Researcher: A tryptophan sits in a loop beside the helices that form this site, on a PH domain-containing protein from Myxococcota.

The target sequence is: MEILMSRTKKTAVLVAERGGEWSEWVEPLRDDVDDIAIVLQRQGESPSELATRVRERVAELQLEGELVAAALVGGDRWDPDTLSARSLMIRAIVSQMVPTGQGRLFLDGGGRAGRGRHAMQALAAVVEDQVGGGIAVLTQSPAVAPMAPARAA

The starting minibinder, 79 residues long, is: SLSPEAREFIEELLDYLLRNVDPEEAERIKEELLDAVEERGVTVQRVLAKLIGLIVNQAGPEEVVRQLREFIEEIRAGR

Modelled complex:
Amino acid sequence: MEILMSRTKKTAVLVAERGGEWSEWVEPLRDDVDDIAIVLQRQGESPSELATRVRERVAELQLEGELVAAALVGGDRWDPDTLSARSLMIRAIVSQMVPTGQGRLFLDGGGRAGRGRHAMQALAAVVEDQVGGGIAVLTQSPAVAPMAPARAA
Amino acid sequence: SLSPEAREFIEELLDYLLRNVDPEEAERIKEELLDAVEERGVTVQRVLAKLIGLIVNQAGPEEVVRQLREFIEEIRAGR
């Protein structure tokens, strides 16, 4: 049975680790969707605790609508525990996006030199290979993220 | 050809991945991988993609060993 009498709500999630410059992501993501959830790592919150909150928030968003956009804004930590927590967050997000057949995942390393830049680029490549074109995986700042400011209904 | 910073990062990721592997085998795999990377001039990006991929896929210790040995063979064969 097809339900076409009302449009499925489109949602986005913005996740930011401590130290990540997240605020410039808000408007580009909000313009593309009906609702945006923002999950910011709290002071003293471990990477695994953040991952748990992200998983729970994404599950709630799936009950509200279709998750079509996400941004993960990395902080300045690139130790294995942080990477492992990121993998859990990305898995939760991707599992809700890939079934839609549409979606964009932005992985923002903050433009810092060293571990952050290389690791985020590698992570994006791995995720893109895993999803096999089911969603777009992008490593870019919000200044170059797709904006649709003139797209009123 | 690996900078000291890149080598340290790769070793940290390998220590994590091999944490549940026999220590002597883990050390041998680390040495063999780093030697192969240096011999063939493999890019840091290619090495990181392999290691981070194993972390993201939550590979168990047996799968980590298998894939790292396979990766070493691929590097040395020029693939």

Modeller: Every structure and binding outcome here is computed, not measured. Each variant mutates the template, meaning the best binder so far, and is compared with it.

Researcher: In the binder's third helix, L48 rests on target H118, and I55 grazes target L83 and S84. Would the L48M, I55V variant bind weaker than the template, or stronger?

Modeller: Weaker, the prediction says. It has no reliable placement on the target, so contacts cannot tell us which mutation is responsible.

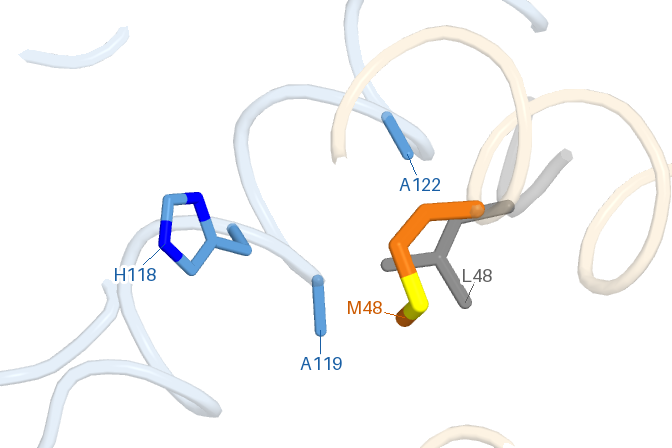
L48M beside target H118, A119 and A122, with the old side chain gray, the new one orange and target residues blue. Here and below, any dashes link polar atoms that lie close in one sampled model; the text goes by what most predictions agree on, which may be fewer bonds.

Researcher: F9, in the binder's first helix, lies against target R115 and A119, while A49, in the third, skims target A122 and V126. Does F9Y with A49R outperform the template?

Modeller: Yes, by a wide predicted margin, and it becomes the template. Y9 keeps the old contacts, packs against target W78 and hydrogen-bonds to its backbone. R49 reaches target A125, and binder Q45 gains hydrogen bonds to target H118 and Q121. The added hydroxyl plausibly anchors the ring to the loop, though either mutation could supply the gain.

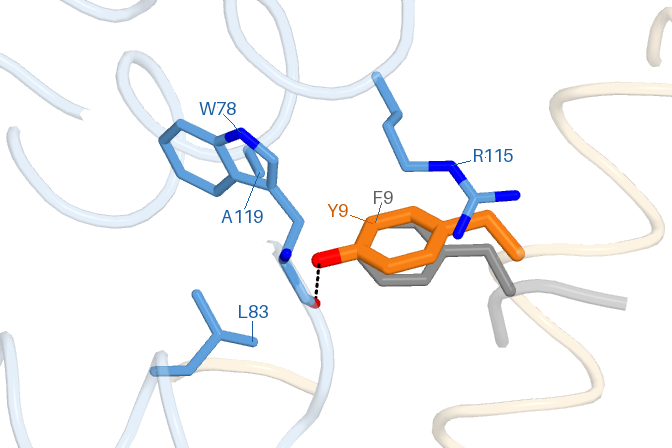
F9Y with target W78, L83, R115 and A119.

Researcher: V56, in the binder's third helix, touches target S87. In which direction does V56E push binding?

Modeller: Downward, as modelled. E56 retains S87 and adds hydrogen bonds to target Q130 and, through its own backbone, target R91. Placing a charge near hydrophobic side chains may cost more than those bonds repay.

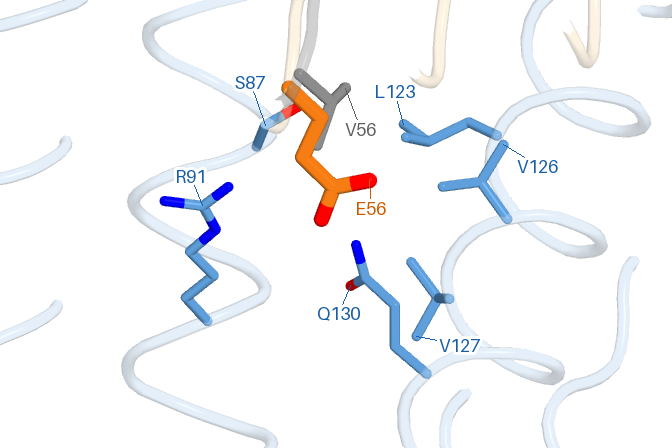
V56E with target S87, R91, L123, V126, V127 and Q130.

Researcher: Binder L48 meets target H118, R49 meets target A125, and I52, on the same helix, nestles among target L83, A119 and L123. So if I introduce L48H, R49Y and I52F, does binding go down?

Modeller: Yes, predicted binding drops sharply, and no convincing complex emerges. These rings may together crowd the helix face.

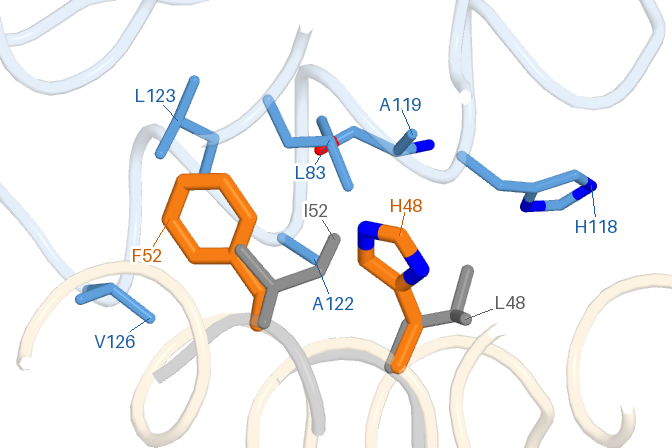
I52F and L48H laid onto the template's pose, with target L83, H118, A119 and L123.

Researcher: Y9A, R49W and I52M replace the tyrosine bonded to target W78, the arginine on target A125 and the isoleucine against target L123. Is that variant a stronger binder?

Modeller: No, it is expected to be much weaker, and its position is uncertain. Alanine has neither tyrosine's ring nor its hydroxyl, a plausible cost, but the other mutations may contribute.

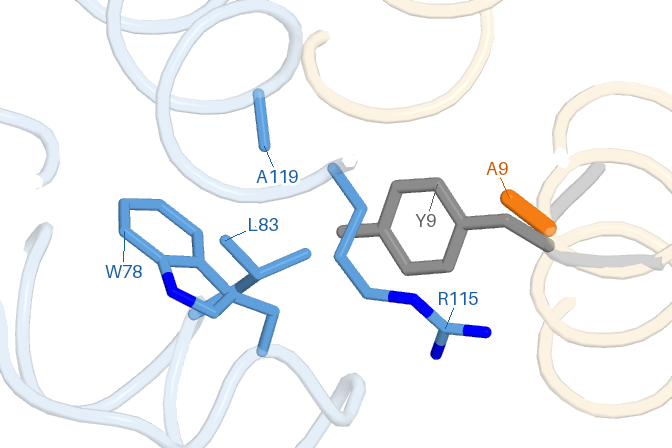
Y9A laid onto the template's pose, with target W78, L83, R115 and A119.

Researcher: Weaker or stronger: the binder with R49M alone, changing the contact with target A125?

Modeller: Weaker, by prediction. M49 covers target A122 and A125, but binder Q45 trades its hydrogen bonds to target H118 and the Q121 side chain for a bond to the Q121 backbone and contact with A122. The extra packing may not make up for that disturbance.

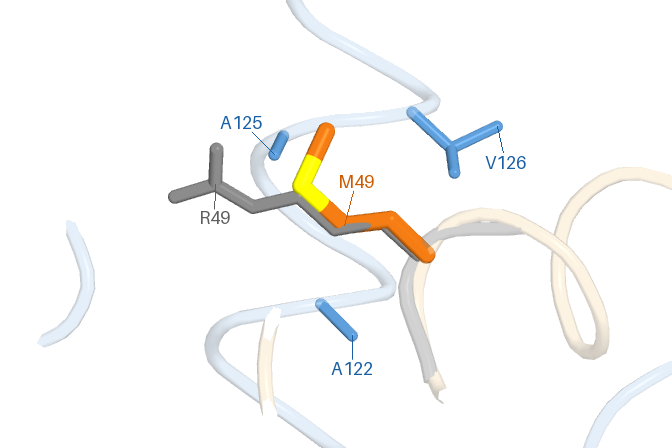
R49M with target A122, A125 and V126.

Researcher: Binder I52 sits against target L83, A119 and L123, and N57, further along the helix, hydrogen-bonds to target Q130. The binder's terminal R79 has no lasting partner. Would I52F, N57S and R79L make binding weaker or stronger?

Modeller: Weaker is the expectation. F52 adds target W78 and A122 to its neighbours, but S57 lets go of Q130, and binder Q45 loses a hydrogen bond to target H118. The polar losses may outweigh the ring's wider reach.

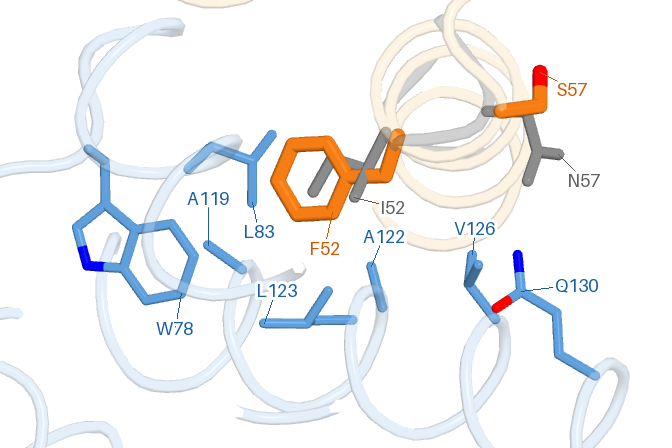
I52F and N57S with target W78, L83, A122, L123 and Q130.

Researcher: Binder Y9 bonds to the target's W78 backbone, while L48 and I55 lean on target H118 and P80 respectively. Does the Y9W, L48F, I55L variant outperform the template?

Modeller: No, it is predicted to underperform badly. W9 touches target W78 and R115 without the hydrogen bond, F48 stays on H118, and L55 shifts to target L83 and S84. Binder Q45 loses bonds to the target's H118 backbone and Q121, and binder I52 leaves L83. The larger rings may unseat their neighbours.

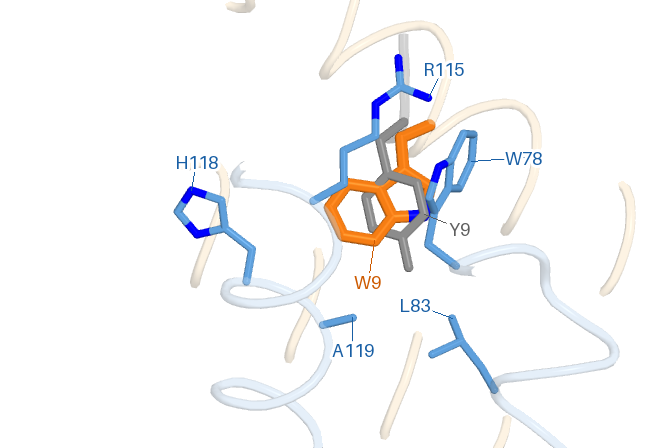
Y9W with target W78, L83, R115, H118 and A119.

Researcher: E8, in the binder's first helix, only brushes target R115, whereas Y9 and N57 hydrogen-bond to target W78 and Q130. In which direction do E8S, Y9E and N57V push binding?

Modeller: Downward, in the prediction. E9 contacts target W78 and H118 and bonds to the A119 backbone, while S8 and V57 hardly reach the target. Losing the ring and the original hydrogen bonds probably matters, though their effects are not separated.

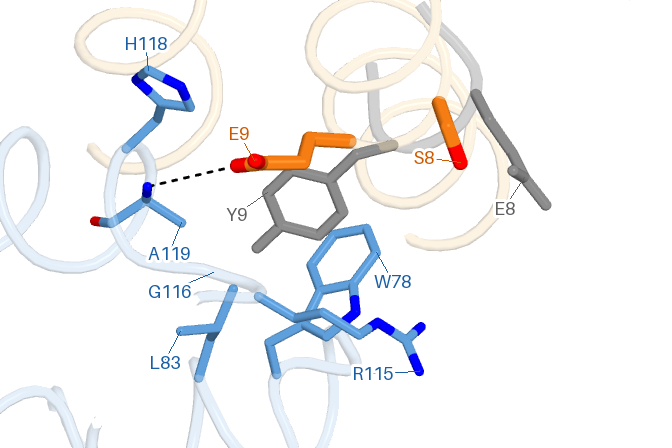
Y9E and E8S with target W78, R115, H118 and A119.

Researcher: So if I introduce R49M and I52F, where the template touches target A125 and the L83, A119, L123 patch, does binding go down?

Modeller: Yes, computed binding drops. Both new side chains add target A122, and F52 reaches target W78. As with R49M alone, however, binder Q45 loses its bonds to target H118 and Q121, suggesting again that extra packing is a poor trade for them.

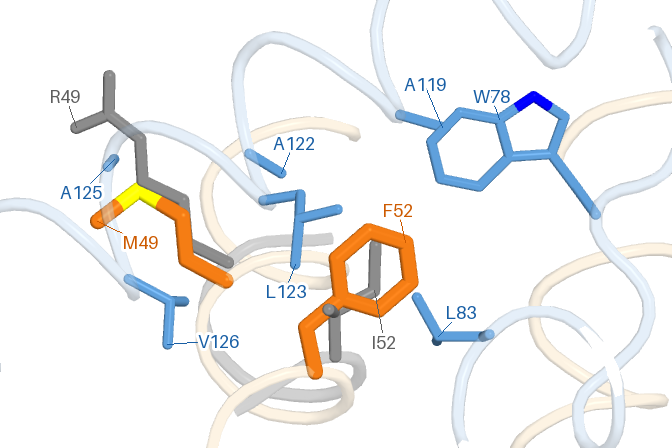
I52F and R49M with target W78, L83, A122, L123 and A125.

Researcher: E12, in the binder's first helix, forms a salt bridge with target R115, L48 meets target H118, and I52 fills that same hydrophobic patch. Is the E12Q, L48M, I52G variant a stronger binder?

Modeller: No, it is modelled as far weaker, with no dependable binding arrangement. Glutamine removes a charge, while glycine removes a side chain and tends to loosen helices. Either could hurt.

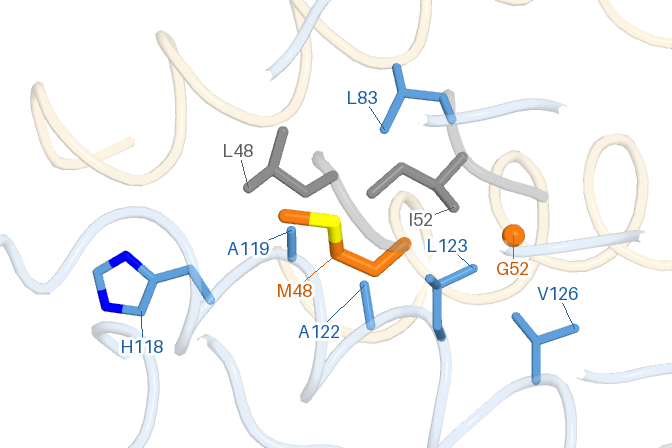
I52G and L48M with target L83, H118, A119 and L123.

Researcher: Along the binder's third helix, V44 touches target H118, R49 touches target A125, and N57 bonds to target Q130. Weaker or stronger: the binder with V44R, R49K and N57F?

Modeller: Stronger, as predicted, and all three enter the template. R44 both packs and hydrogen-bonds with H118, K49 keeps A125 and adds a salt bridge to target D129, and F57 lies against Q130. Binder Q45 gives up its bond to target Q121. The new polar pairings may explain the gain, but no mutation earns individual credit.

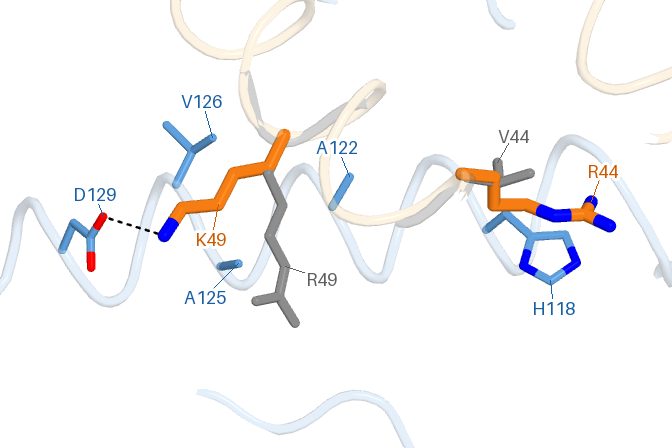
R49K and V44R with target H118, A125 and D129.

Researcher: Binder Y9 and E12 hold target W78 and R115, and G53, in the third helix, scarcely meets target V126. Would the Y9H, E12K, G53P variant bind weaker or stronger?

Modeller: Much weaker, by prediction, and without a trustworthy pose. Lysine could repel R115, proline could distort the helix, and histidine may be too short to reproduce tyrosine's hydrogen bond.

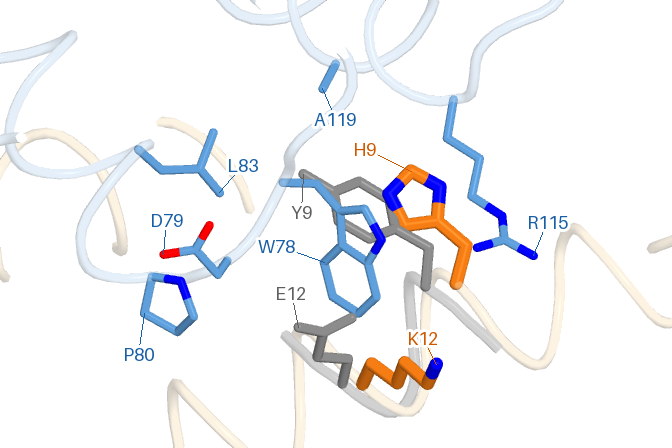
Y9H and E12K with target W78, P80 and R115.

Researcher: Does G53V alone, at that faint contact with target V126, outperform the template?

Modeller: No, its predicted binding is far poorer. V53 does pack against V126, and binder Q45 regains target Q121, but binder I52 loses target L83 and L123. Glycine probably lets the helix approach closely, whereas valine props it away.

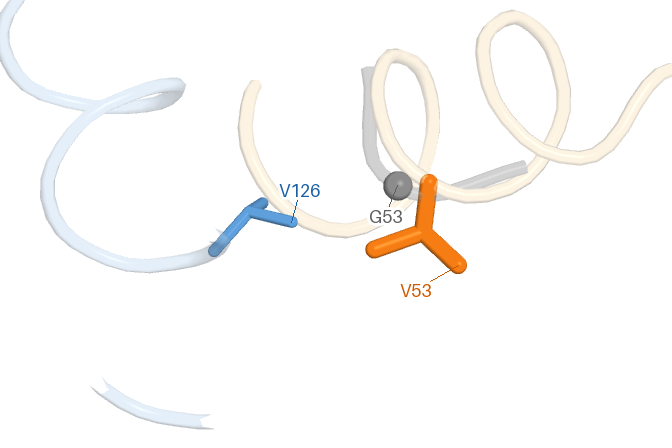
G53V with target V126.

Researcher: L13, in the binder's first helix, rests on target P80, R44 bonds to target H118, and I55 covers target P80 and L83. In which direction do L13N, R44S and I55V push binding?

Modeller: Steeply downward, as computed. No clear docking emerges, so I can only infer that less hydrophobic cover around P80 and a shorter reach toward H118 are costly.

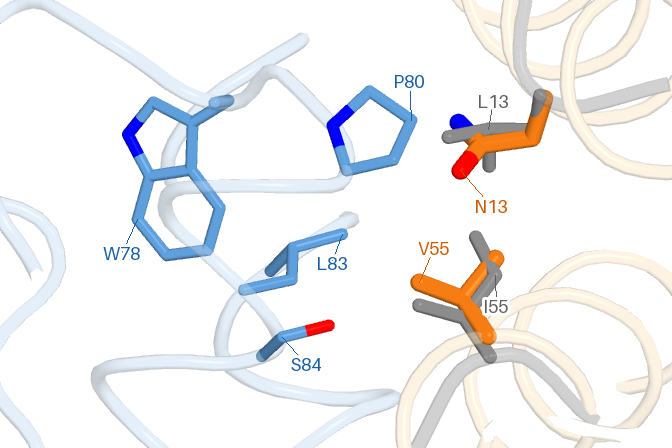
I55V and L13N with target W78, P80, L83 and S84.

Researcher: Binder V56 still sits on target S87. So if I introduce V56Y, does binding go down?

Modeller: No, predicted binding goes up, and Y56 joins the template. It keeps S87 and spreads across target I90, R91, L123, V126, V127 and Q130. Its side chain hydrogen-bonds to Q130 and its backbone to R91, while binder Q58 gains target S84 and L88. Glutamate here bonds to the same partners yet fares worse than valine in an earlier template, so the ring filling a largely hydrophobic pocket is the likely advantage.

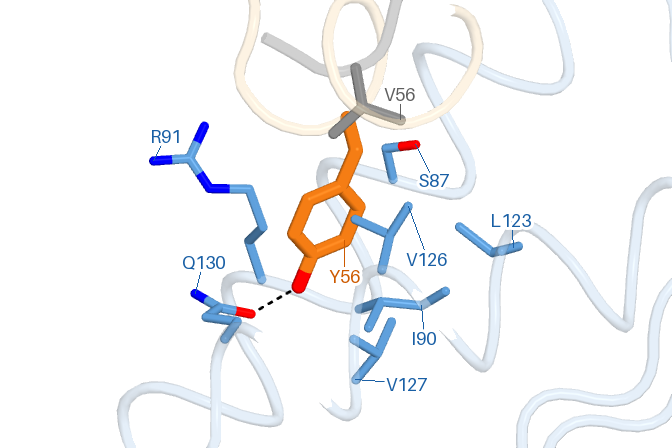
V56Y with target S87, I90, R91, L123, V126, V127 and Q130.

Researcher: Binder Y56 occupies that pocket, Y9 holds target W78, and Q58, in a binder loop, bonds to target S84 and touches L88. Is the Y9R, Y56M, Q58E variant a stronger binder?

Modeller: No, it is expected to be far weaker. E58 forms a salt bridge with target R91, but R9 retains only packing against W78, and M56 loses target L123 and Q130. Binder E12 also parts from target R115, and binder L48 from target H118. The new charge pair apparently cannot offset such widespread losses.

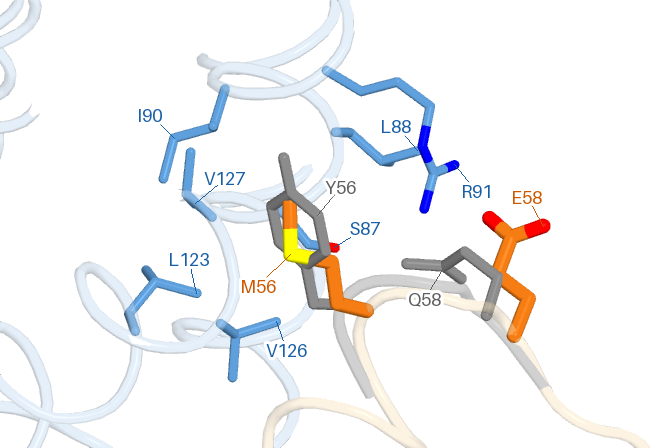
Y56M and Q58E with target S87, L88, I90, R91 and V127.

Researcher: Y16, in the binder's first helix, lies over target P80 and D81. It bonds to target S84, as Q58 does, and Y9 bonds to target W78. Weaker or stronger: the binder with Y9W, Y16L and Q58I?

Modeller: Weaker, as modelled. W9 packs broadly, L16 keeps only P80, and I58 just skirts target L88 and R91. None preserves its predecessor's hydrogen bond, and binder E12 and L13 slip off P80. Hydrophobic contact alone seems insufficient across these positions.

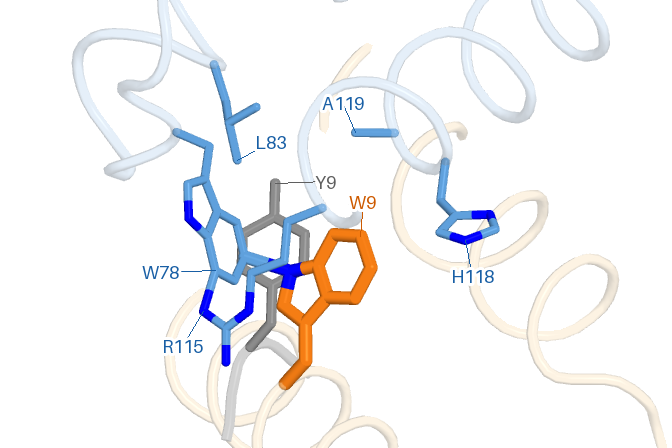
Y9W with target W78, L83, R115, H118 and A119.

Researcher: Which design comes out best overall?

Modeller: The one carrying F9Y, V44R, A49K, V56Y and N57F relative to the start. It is predicted to bind far better than the starting design, with a confidently modelled interface.

Its sequence is: SLSPEAREYIEELLDYLLRNVDPEEAERIKEELLDAVEERGVTRQRVLKKLIGLIYFQAGPEEVVRQLREFIEEIRAGR

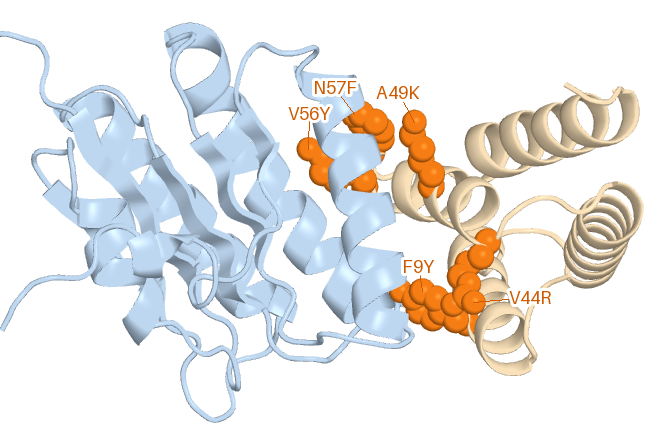
The whole final complex, with the target pale blue, the binder pale orange and side chains that differ from the start as orange spheres.

Researcher: What does this target want from a binder?

Modeller: The predictions favor tyrosines that both pack and hydrogen-bond: binder Y9 at the target's W78 loop, Y16 near target P80 and S84, and Y56 in the pocket by target I90 and V127. Only Y56 has its benefit isolated. Between them, the favored binder keeps aliphatic L13, L48, I52 and I55 against the target, with glycine at 53 leaving room for close approach.

Around that core, they favor matched polar partners: binder E12 with target R115, R44 and Q45 with target H118, K49 with target D129, and Q58 with target S84, alongside F57 against target Q130. On the binder, they argue against valine at 53, glutamate at 56 and methionine at 49. Combined mutations also caution against replacing Y9 or putting rings at 48 and 52. Added contact tends not to help predicted binding when it displaces existing hydrogen bonds or core packing.